# Designing a minibinder for an endospore appendage protein

The target is an endospore appendages core domain-containing protein from Bacillaceae.

Target sequence: MASCSDCFDCFNTDTTVSCDFVKDKVCVGWSMPQGVNQDIYVTSGVNVFSSGFVAYDSGAAEFISVTFYNDGTQVGTPLIVYAGGSVSFTATNFTRIEVTVPDSEEGDISSGLVCLTPRYQVNCDAV

Starting binder: GWYQIRLSEDEDYVILKVKYEFPSGNILKLGFRFRKEKFSEEILKEQLEEIEEAFKEAEKENQ

Predicted starting complex, target first:
């Protein structure tokens, strides 16, 4: 009988790593006053990779800025979206998306849409 | 880093697609849509300048 002194079999680790991925489609309207910035998508600290878009549908501001963050660290630089337009993206390693609306007209409300299909690991255990 | 730019249009929009490859080999893909009635060569120039500035900053950070 083989002894445990050659414990390769005793450490029979499954070389297959099993990760659960959530793939979901999220579409939600965003709305905010001129001159503010606000998160339009936030995870609970889970890193996300996703394709999607942010649309700027209505408002007096000529453009808005879209910024991706990984927690407190900005990922890349802000993306400019002109009124009536949108930006589509394929991005990795972010936890939130922020829209910044510049000053425009007193009382103006900018609005639009954010849609994405985020993928994130919820459990990643050696099995 | 290198980037590639493609411009196209459909019935209602002008579409600007940008692909950026970081020094790490990671790829960022972006697509911008502009309403045709609001689009101009000036707006395109401004958008491209902002994209180029953003990529220069990303290269400085080595991220």

All structures and outcomes here are computed predictions, and no binding was measured.

## Binder strand 3 and its neighbours

Step 1 is Lys29Gly. The binder's Lys29, in strand 3, forms a main-chain hydrogen bond with target Thr90. Upon this swap, the complex is predicted to form less readily, so the starting design remains the parent, the best design so far. The variant has no reliable placement on the target. Glycine can make the same bond, but its flexibility probably destabilizes the strand.

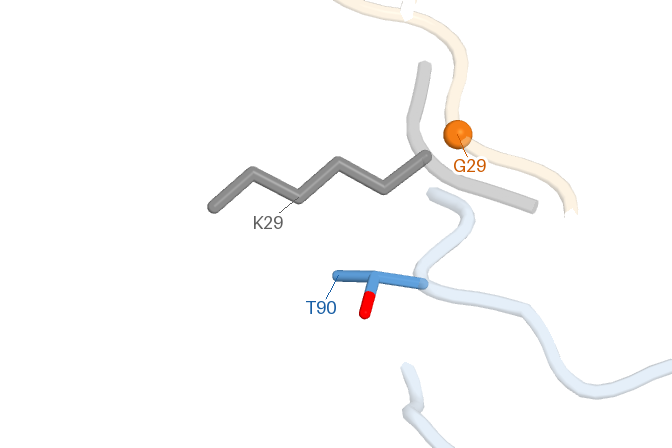
Lys29Gly beside target Thr90, laid onto the parent's pose, with the old side chain gray, the new one orange and target residues blue. Dashes in these pictures mark polar contacts in a single prediction; the text follows the consensus of the predictions, so the two can differ.

Step 2, Phe34Leu, changes a strand 3 residue that rests against target Tyr82. The predicted effect on binding is unfavorable, and the parent stays. The model cannot settle on a bound position, perhaps because leucine offers the tyrosine less surface than an aromatic ring does.

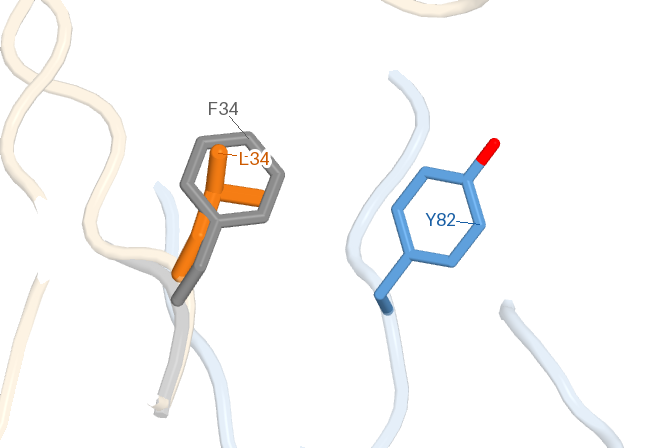
Phe34Leu near target Tyr82, laid onto the parent's pose.

Step 3 is Phe34Asn + Lys38Leu + Ile43Met. Phe34 and the helix residue Ile43 both contact target Tyr82, while Lys38, in a loop, grazes target Ala83. The model suggests these swaps may render the binder less potent, and they are dropped. Docking is again uncertain. A small polar residue at 34 would cover Tyr82 poorly, though any of the swaps could contribute.

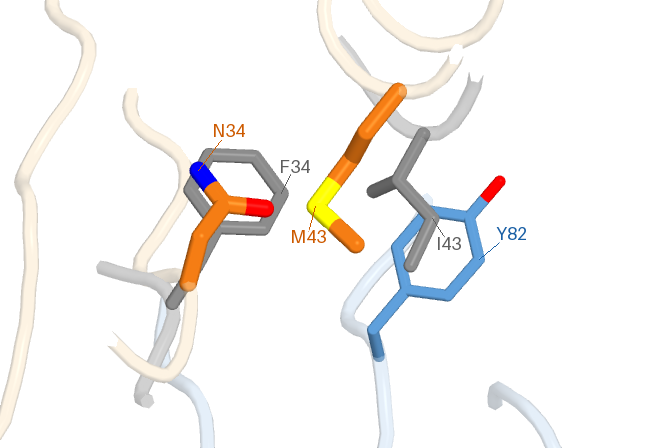
Phe34Asn + Ile43Met around target Tyr82, laid onto the parent's pose.

Step 4 is Phe32Met + Glu57Arg. Phe32 sits against target Val87, and Glu57, on the helix, brushes target Thr77. Predicted affinity declines from the parent, which is kept. No dependable complex emerges. Flexible methionine may fill the space beside Val87 less well than a ring, but its effect cannot be separated from the charge reversal.

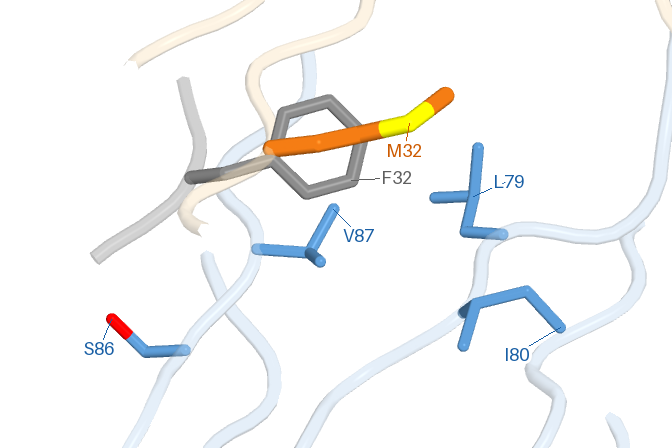
Phe32Met with target Leu79, Ile80, Ser86 and Val87.

## The helix along target residues 74 to 80

Step 5 is Gly31Glu + Glu50Asp + Ala54Leu. Gly31 hydrogen-bonds through its backbone to both the main chain and side chain of target Ser88. On the helix, Glu50 leans on target Ile80 and Ala54 on target Thr77. With these swaps, the binder's predicted hold tightens, and the variant becomes the parent.

The binder shifts on the target. Glu31 keeps only the main-chain pairing, Asp50 lightly touches Thr77 and Ile80, and Leu54 lightly touches Thr77 and target Leu79. The binder's Gln47 gains a hydrogen bond to the Ile80 backbone. Replacing glycine may steady the strand, and the helix may seat better, but no single swap can be credited.

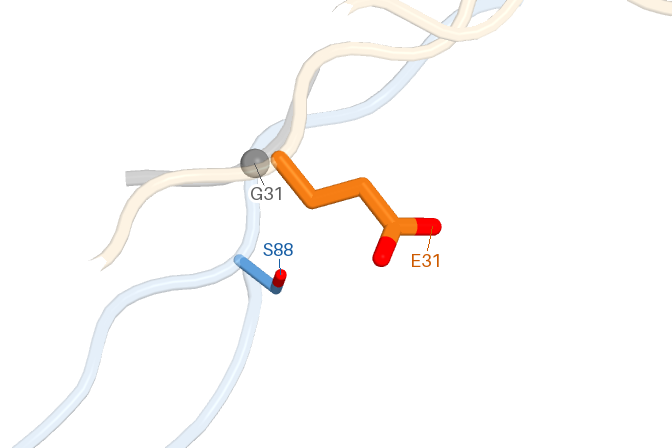
Gly31Glu beside target Ser88.

Step 6, Glu61Gln, changes a residue near the helix end that just reaches target Gly76. There is reason to expect stronger binding, and the swap is carried forward. Gln61 hydrogen-bonds to the backbone of target Gln74 and Gly76 and lies against Val75, while the binder's Glu57 settles onto Gly76. The likely reason is that an amide can donate hydrogen bonds to backbone carbonyls, which a charged carboxylate cannot.

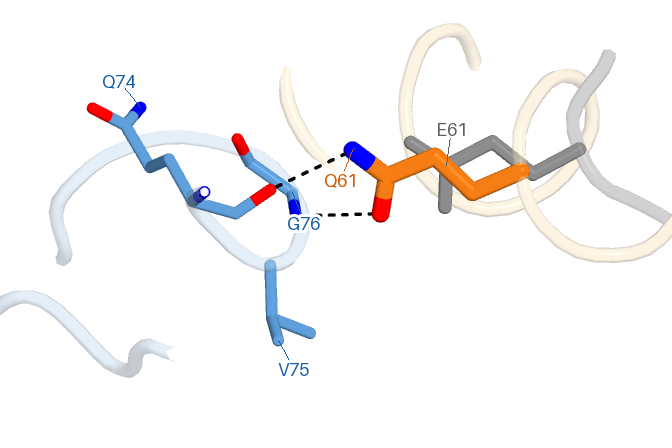
Glu61Gln with target Gln74, Val75 and Gly76.

Step 7 is Leu30His + Gln47Tyr + Gln61Ser. Leu30, in strand 3, nestles against target Leu79 and Phe89, and the two glutamines bond to the target's backbone. Upon these swaps, the modelled complex forms far less readily, so the parent stands. The variant finds no convincing position. Histidine brings polarity to a hydrophobic patch and both amides disappear, so several causes are plausible.

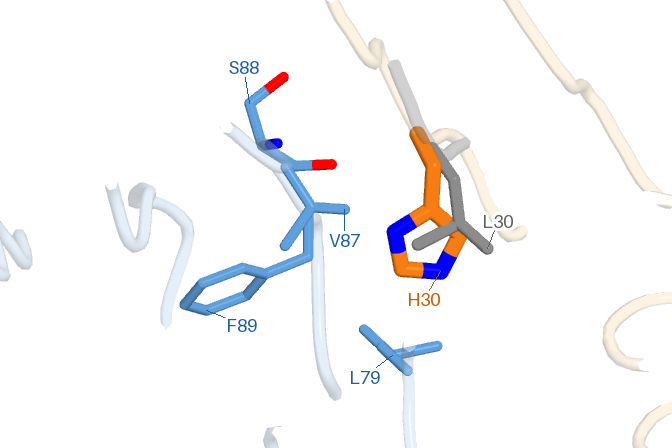
Leu30His with target Leu79, Val87, Ser88 and Phe89, laid onto the parent's pose.

Step 8 is Gln4Glu + Gln47Arg + Asp50Gln. Gln4, in strand 1, has no lasting target contact, Gln47 bonds to the backbone of target Ile80, and Asp50 skims target Thr77 and Ile80. The computed effect is strongly unfavorable for binding, and the swaps are discarded. The binding mode is unresolved. Arginine may be too long to reproduce the Gln47 bond, although it is not tested alone.

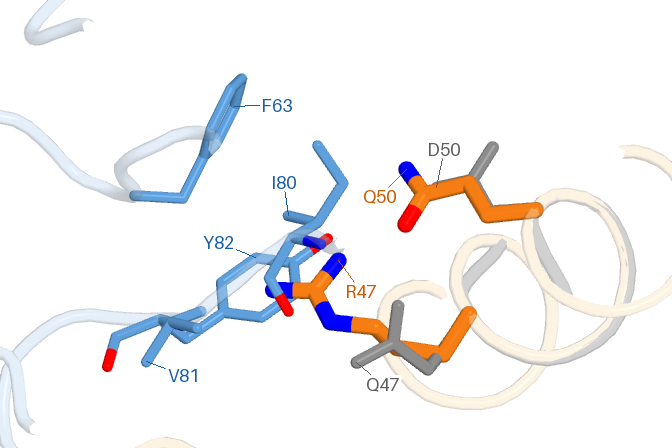
Gln47Arg + Asp50Gln near target Phe63, Ile80, Val81 and Tyr82, laid onto the parent's pose.

Step 9 is Tyr13Phe + Gln47Arg + Gln61Lys. Tyr13, in strand 2, grazes target Gly84, while Gln47 and Gln61 anchor the helix to the target's backbone. This combination is predicted to render the binder far less potent, and the parent is retained. No trustworthy arrangement appears. Steps 7 to 9 all replace Gln47, which suggests it matters without proving it.

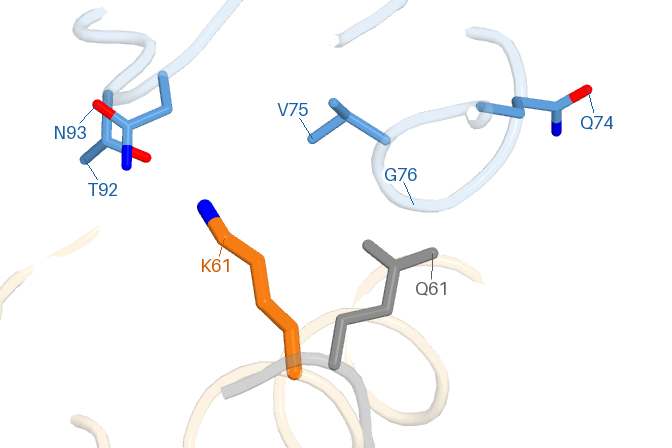
Gln61Lys near target Gln74, Val75, Gly76, Thr92 and Asn93, laid onto the parent's pose.

## Strand 3 opposite target residues 87 to 90

Step 10 is Asn26Glu + Lys29Gly. Asn26 makes no consistent target contact, and the Lys29 backbone now bonds to both the main chain and side chain of target Thr90. Predicted affinity falls steeply, leaving the parent in place. Glu26 also stays off the target, and Gly29 keeps only the main-chain pairing. A more flexible strand is one possible cause, but the contacts hardly explain so large a drop.

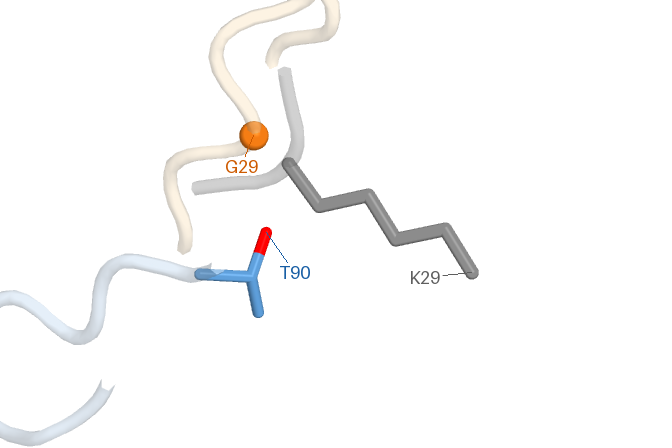
Lys29Gly beside target Thr90.

Step 11, Phe32Tyr, adds a hydroxyl to a ring that now contacts target Leu79 and Val87. With this swap, the modelled hold loosens, and phenylalanine stays. Tyr32 keeps Val87 but loses Leu79. Hydrogen bonds also vanish from Lys29 to the main chain of target Thr90, from Gln47 to target Ile80 and from Gln61 to target Gln74. The binder's Asp50 comes to rest on Ile80, and its Glu46 approaches the like-charged target Glu62. The hydroxyl seems to fit this hydrophobic site poorly, displacing the binder.

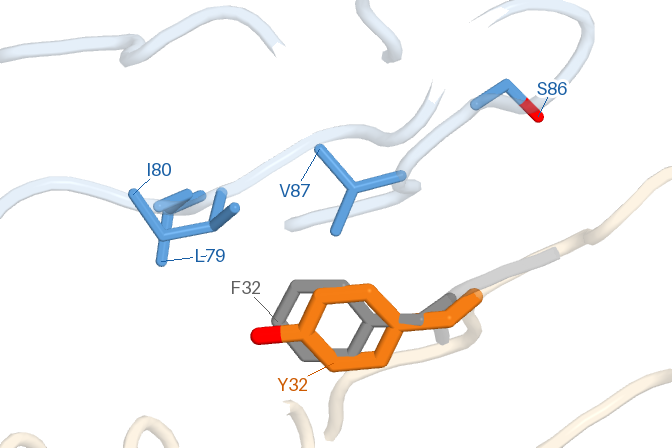
Phe32Tyr with target Leu79, Ile80, Ser86 and Val87.

Step 12 is Leu28Trp, at a position in slight contact with target Thr90. There is reason to expect much weaker binding, and the swap is set aside. The model gives no clear bound position. The bulky indole may crowd the interface or disturb the binder's own fold.

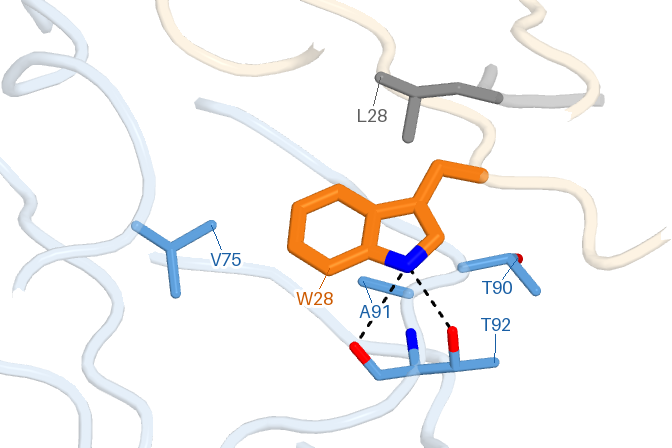
Leu28Trp near target Val75, Thr90, Ala91 and Thr92.

Step 13 tries Lys29Gly alone on the current parent, again at the residue paired with target Thr90. Upon the swap, the complex is predicted to form less readily, so lysine is kept. Gly29 retains the main-chain pairing but loses the bond to the threonine side chain. This fits the idea that glycine loosens the strand, and the milder decline hints that Asn26Glu adds to the loss in step 10.

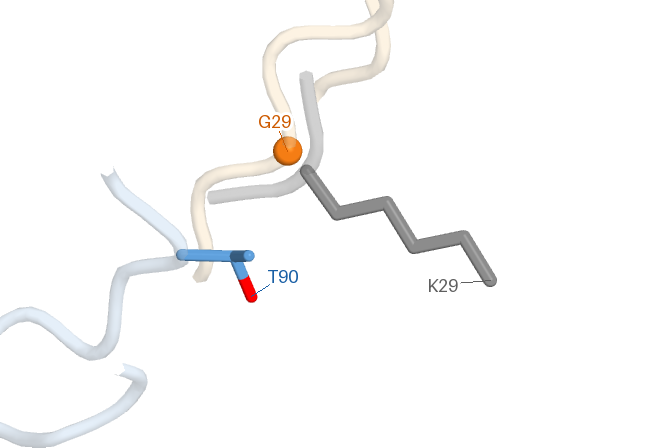
Lys29Gly beside target Thr90.

## The helix and the flanks of the interface

Step 14, Ala58Leu, changes a helix residue that only brushes target Gly76. The predicted effect on binding is favorable, and this variant becomes the parent. Leu58 lies snugly against Gly76. Glycine leaves the target's loop backbone exposed, and the longer side chain probably covers surface that alanine scarcely reaches.

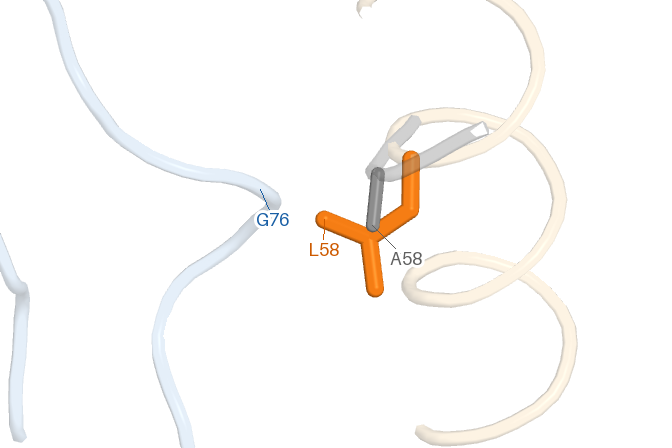
Ala58Leu beside target Gly76.

Step 15 is Tyr13Ile + Arg33Phe. Tyr13 lightly touches target Gly84, and Arg33 pairs its main chain with target Ser86. According to the model, these swaps may render the binder much less potent, so neither is kept. Its placement becomes uncertain. Phenylalanine could make the same backbone bond, so the contacts leave the loss unexplained.

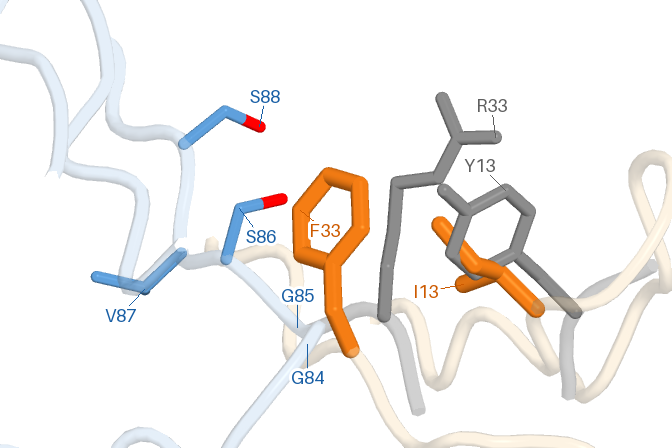
Tyr13Ile + Arg33Phe along target Gly84 to Ser88, laid onto the parent's pose.

Step 16 is Glu46Arg + Glu53Lys, both on the helix. Glu46 hydrogen-bonds to target Tyr82, and Glu53 grazes target Thr77. Predicted affinity improves over the parent, and both swaps are carried forward. Arg46 trades the Tyr82 bond for a salt bridge with target Glu62, while Lys53 still only grazes Thr77. The bridge is a plausible cause, though both swaps add positive charge facing an acidic target and neither is isolated.

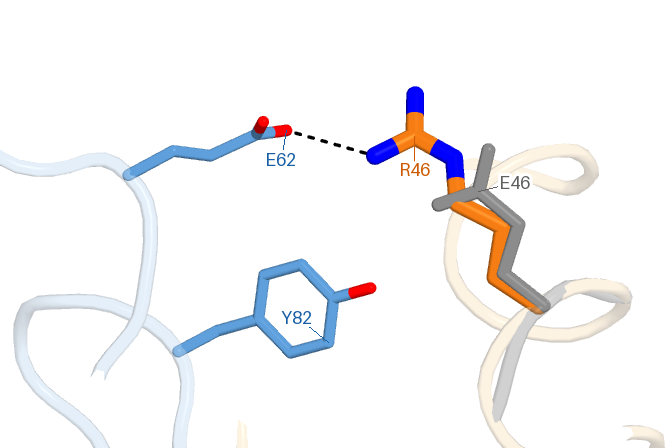
Glu46Arg with target Glu62 and Tyr82.

Step 17 is Gln47Trp + Leu54Arg. Gln47 bonds to the backbone of target Ile80, and Leu54 now sits against target Gly76 and Leu79. With these swaps, the predicted hold loosens sharply, and the parent remains. No reliable complex is found. Tryptophan may be too bulky to stand in for the amide, and arginine puts a charge against a nonpolar surface, so either could be responsible.

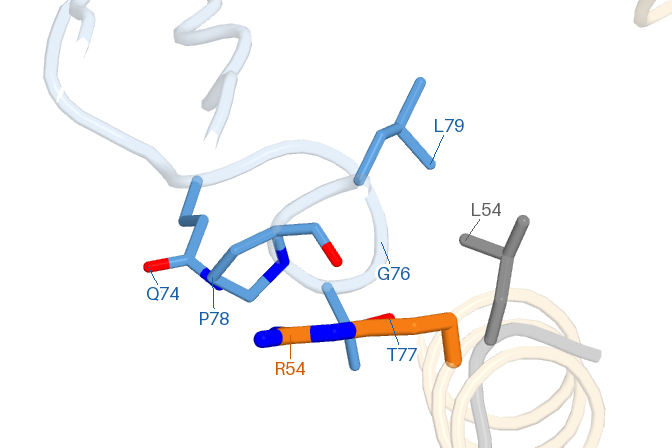
Leu54Arg near target Gln74, Gly76, Thr77, Pro78 and Leu79, laid onto the parent's pose.

## The whole interface

The best design comes from step 16 and carries Gly31Glu + Glu46Arg + Glu50Asp + Glu53Lys + Ala54Leu + Ala58Leu + Glu61Gln. It is predicted to bind far better than the start, with a confidently modelled interface.

Final binder: GWYQIRLSEDEDYVILKVKYEFPSGNILKLEFRFRKEKFSEEILKRQLEDIEKLFKELEKQNQ

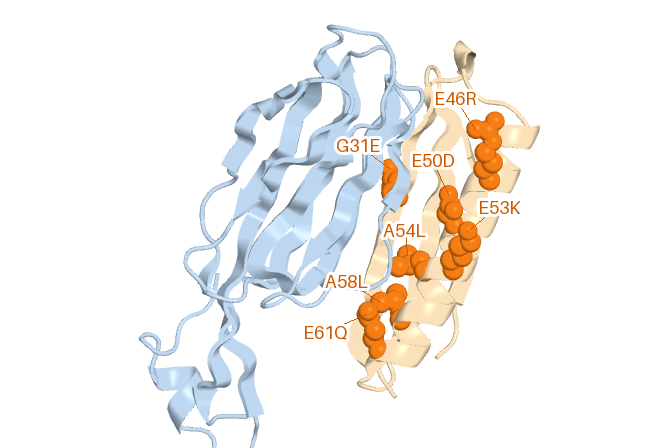
The final complex, with the target pale blue, the binder pale orange and side chains that differ from the start as orange spheres.

The predictions favor a binder that extends the target's sheet, with binder positions 29, 31 and 33 pairing with target Thr90, Ser88 and Ser86. Between and beside them, hydrophobic side chains carry the packing: Leu30 on target Leu79 and Phe89, Phe32 on Leu79 and Val87, and Phe34, with Ile43, on Tyr82.

On the helix, they favor glutamines at 47 and 61 to bond with the target's backbone, leucines at 54 and 58 over target Gly76, and arginine at 46 opposite target Glu62. The support for Gln61 and Leu58 is the most direct, since each comes from a single swap.

The predictions argue against glycine at binder position 29, tryptophan at 28, tyrosine at 32 and a smaller, nonaromatic residue at 34. Replacing Leu30, Arg33, Gln47 or Leu54 also looks risky, though that evidence comes only from combined swaps.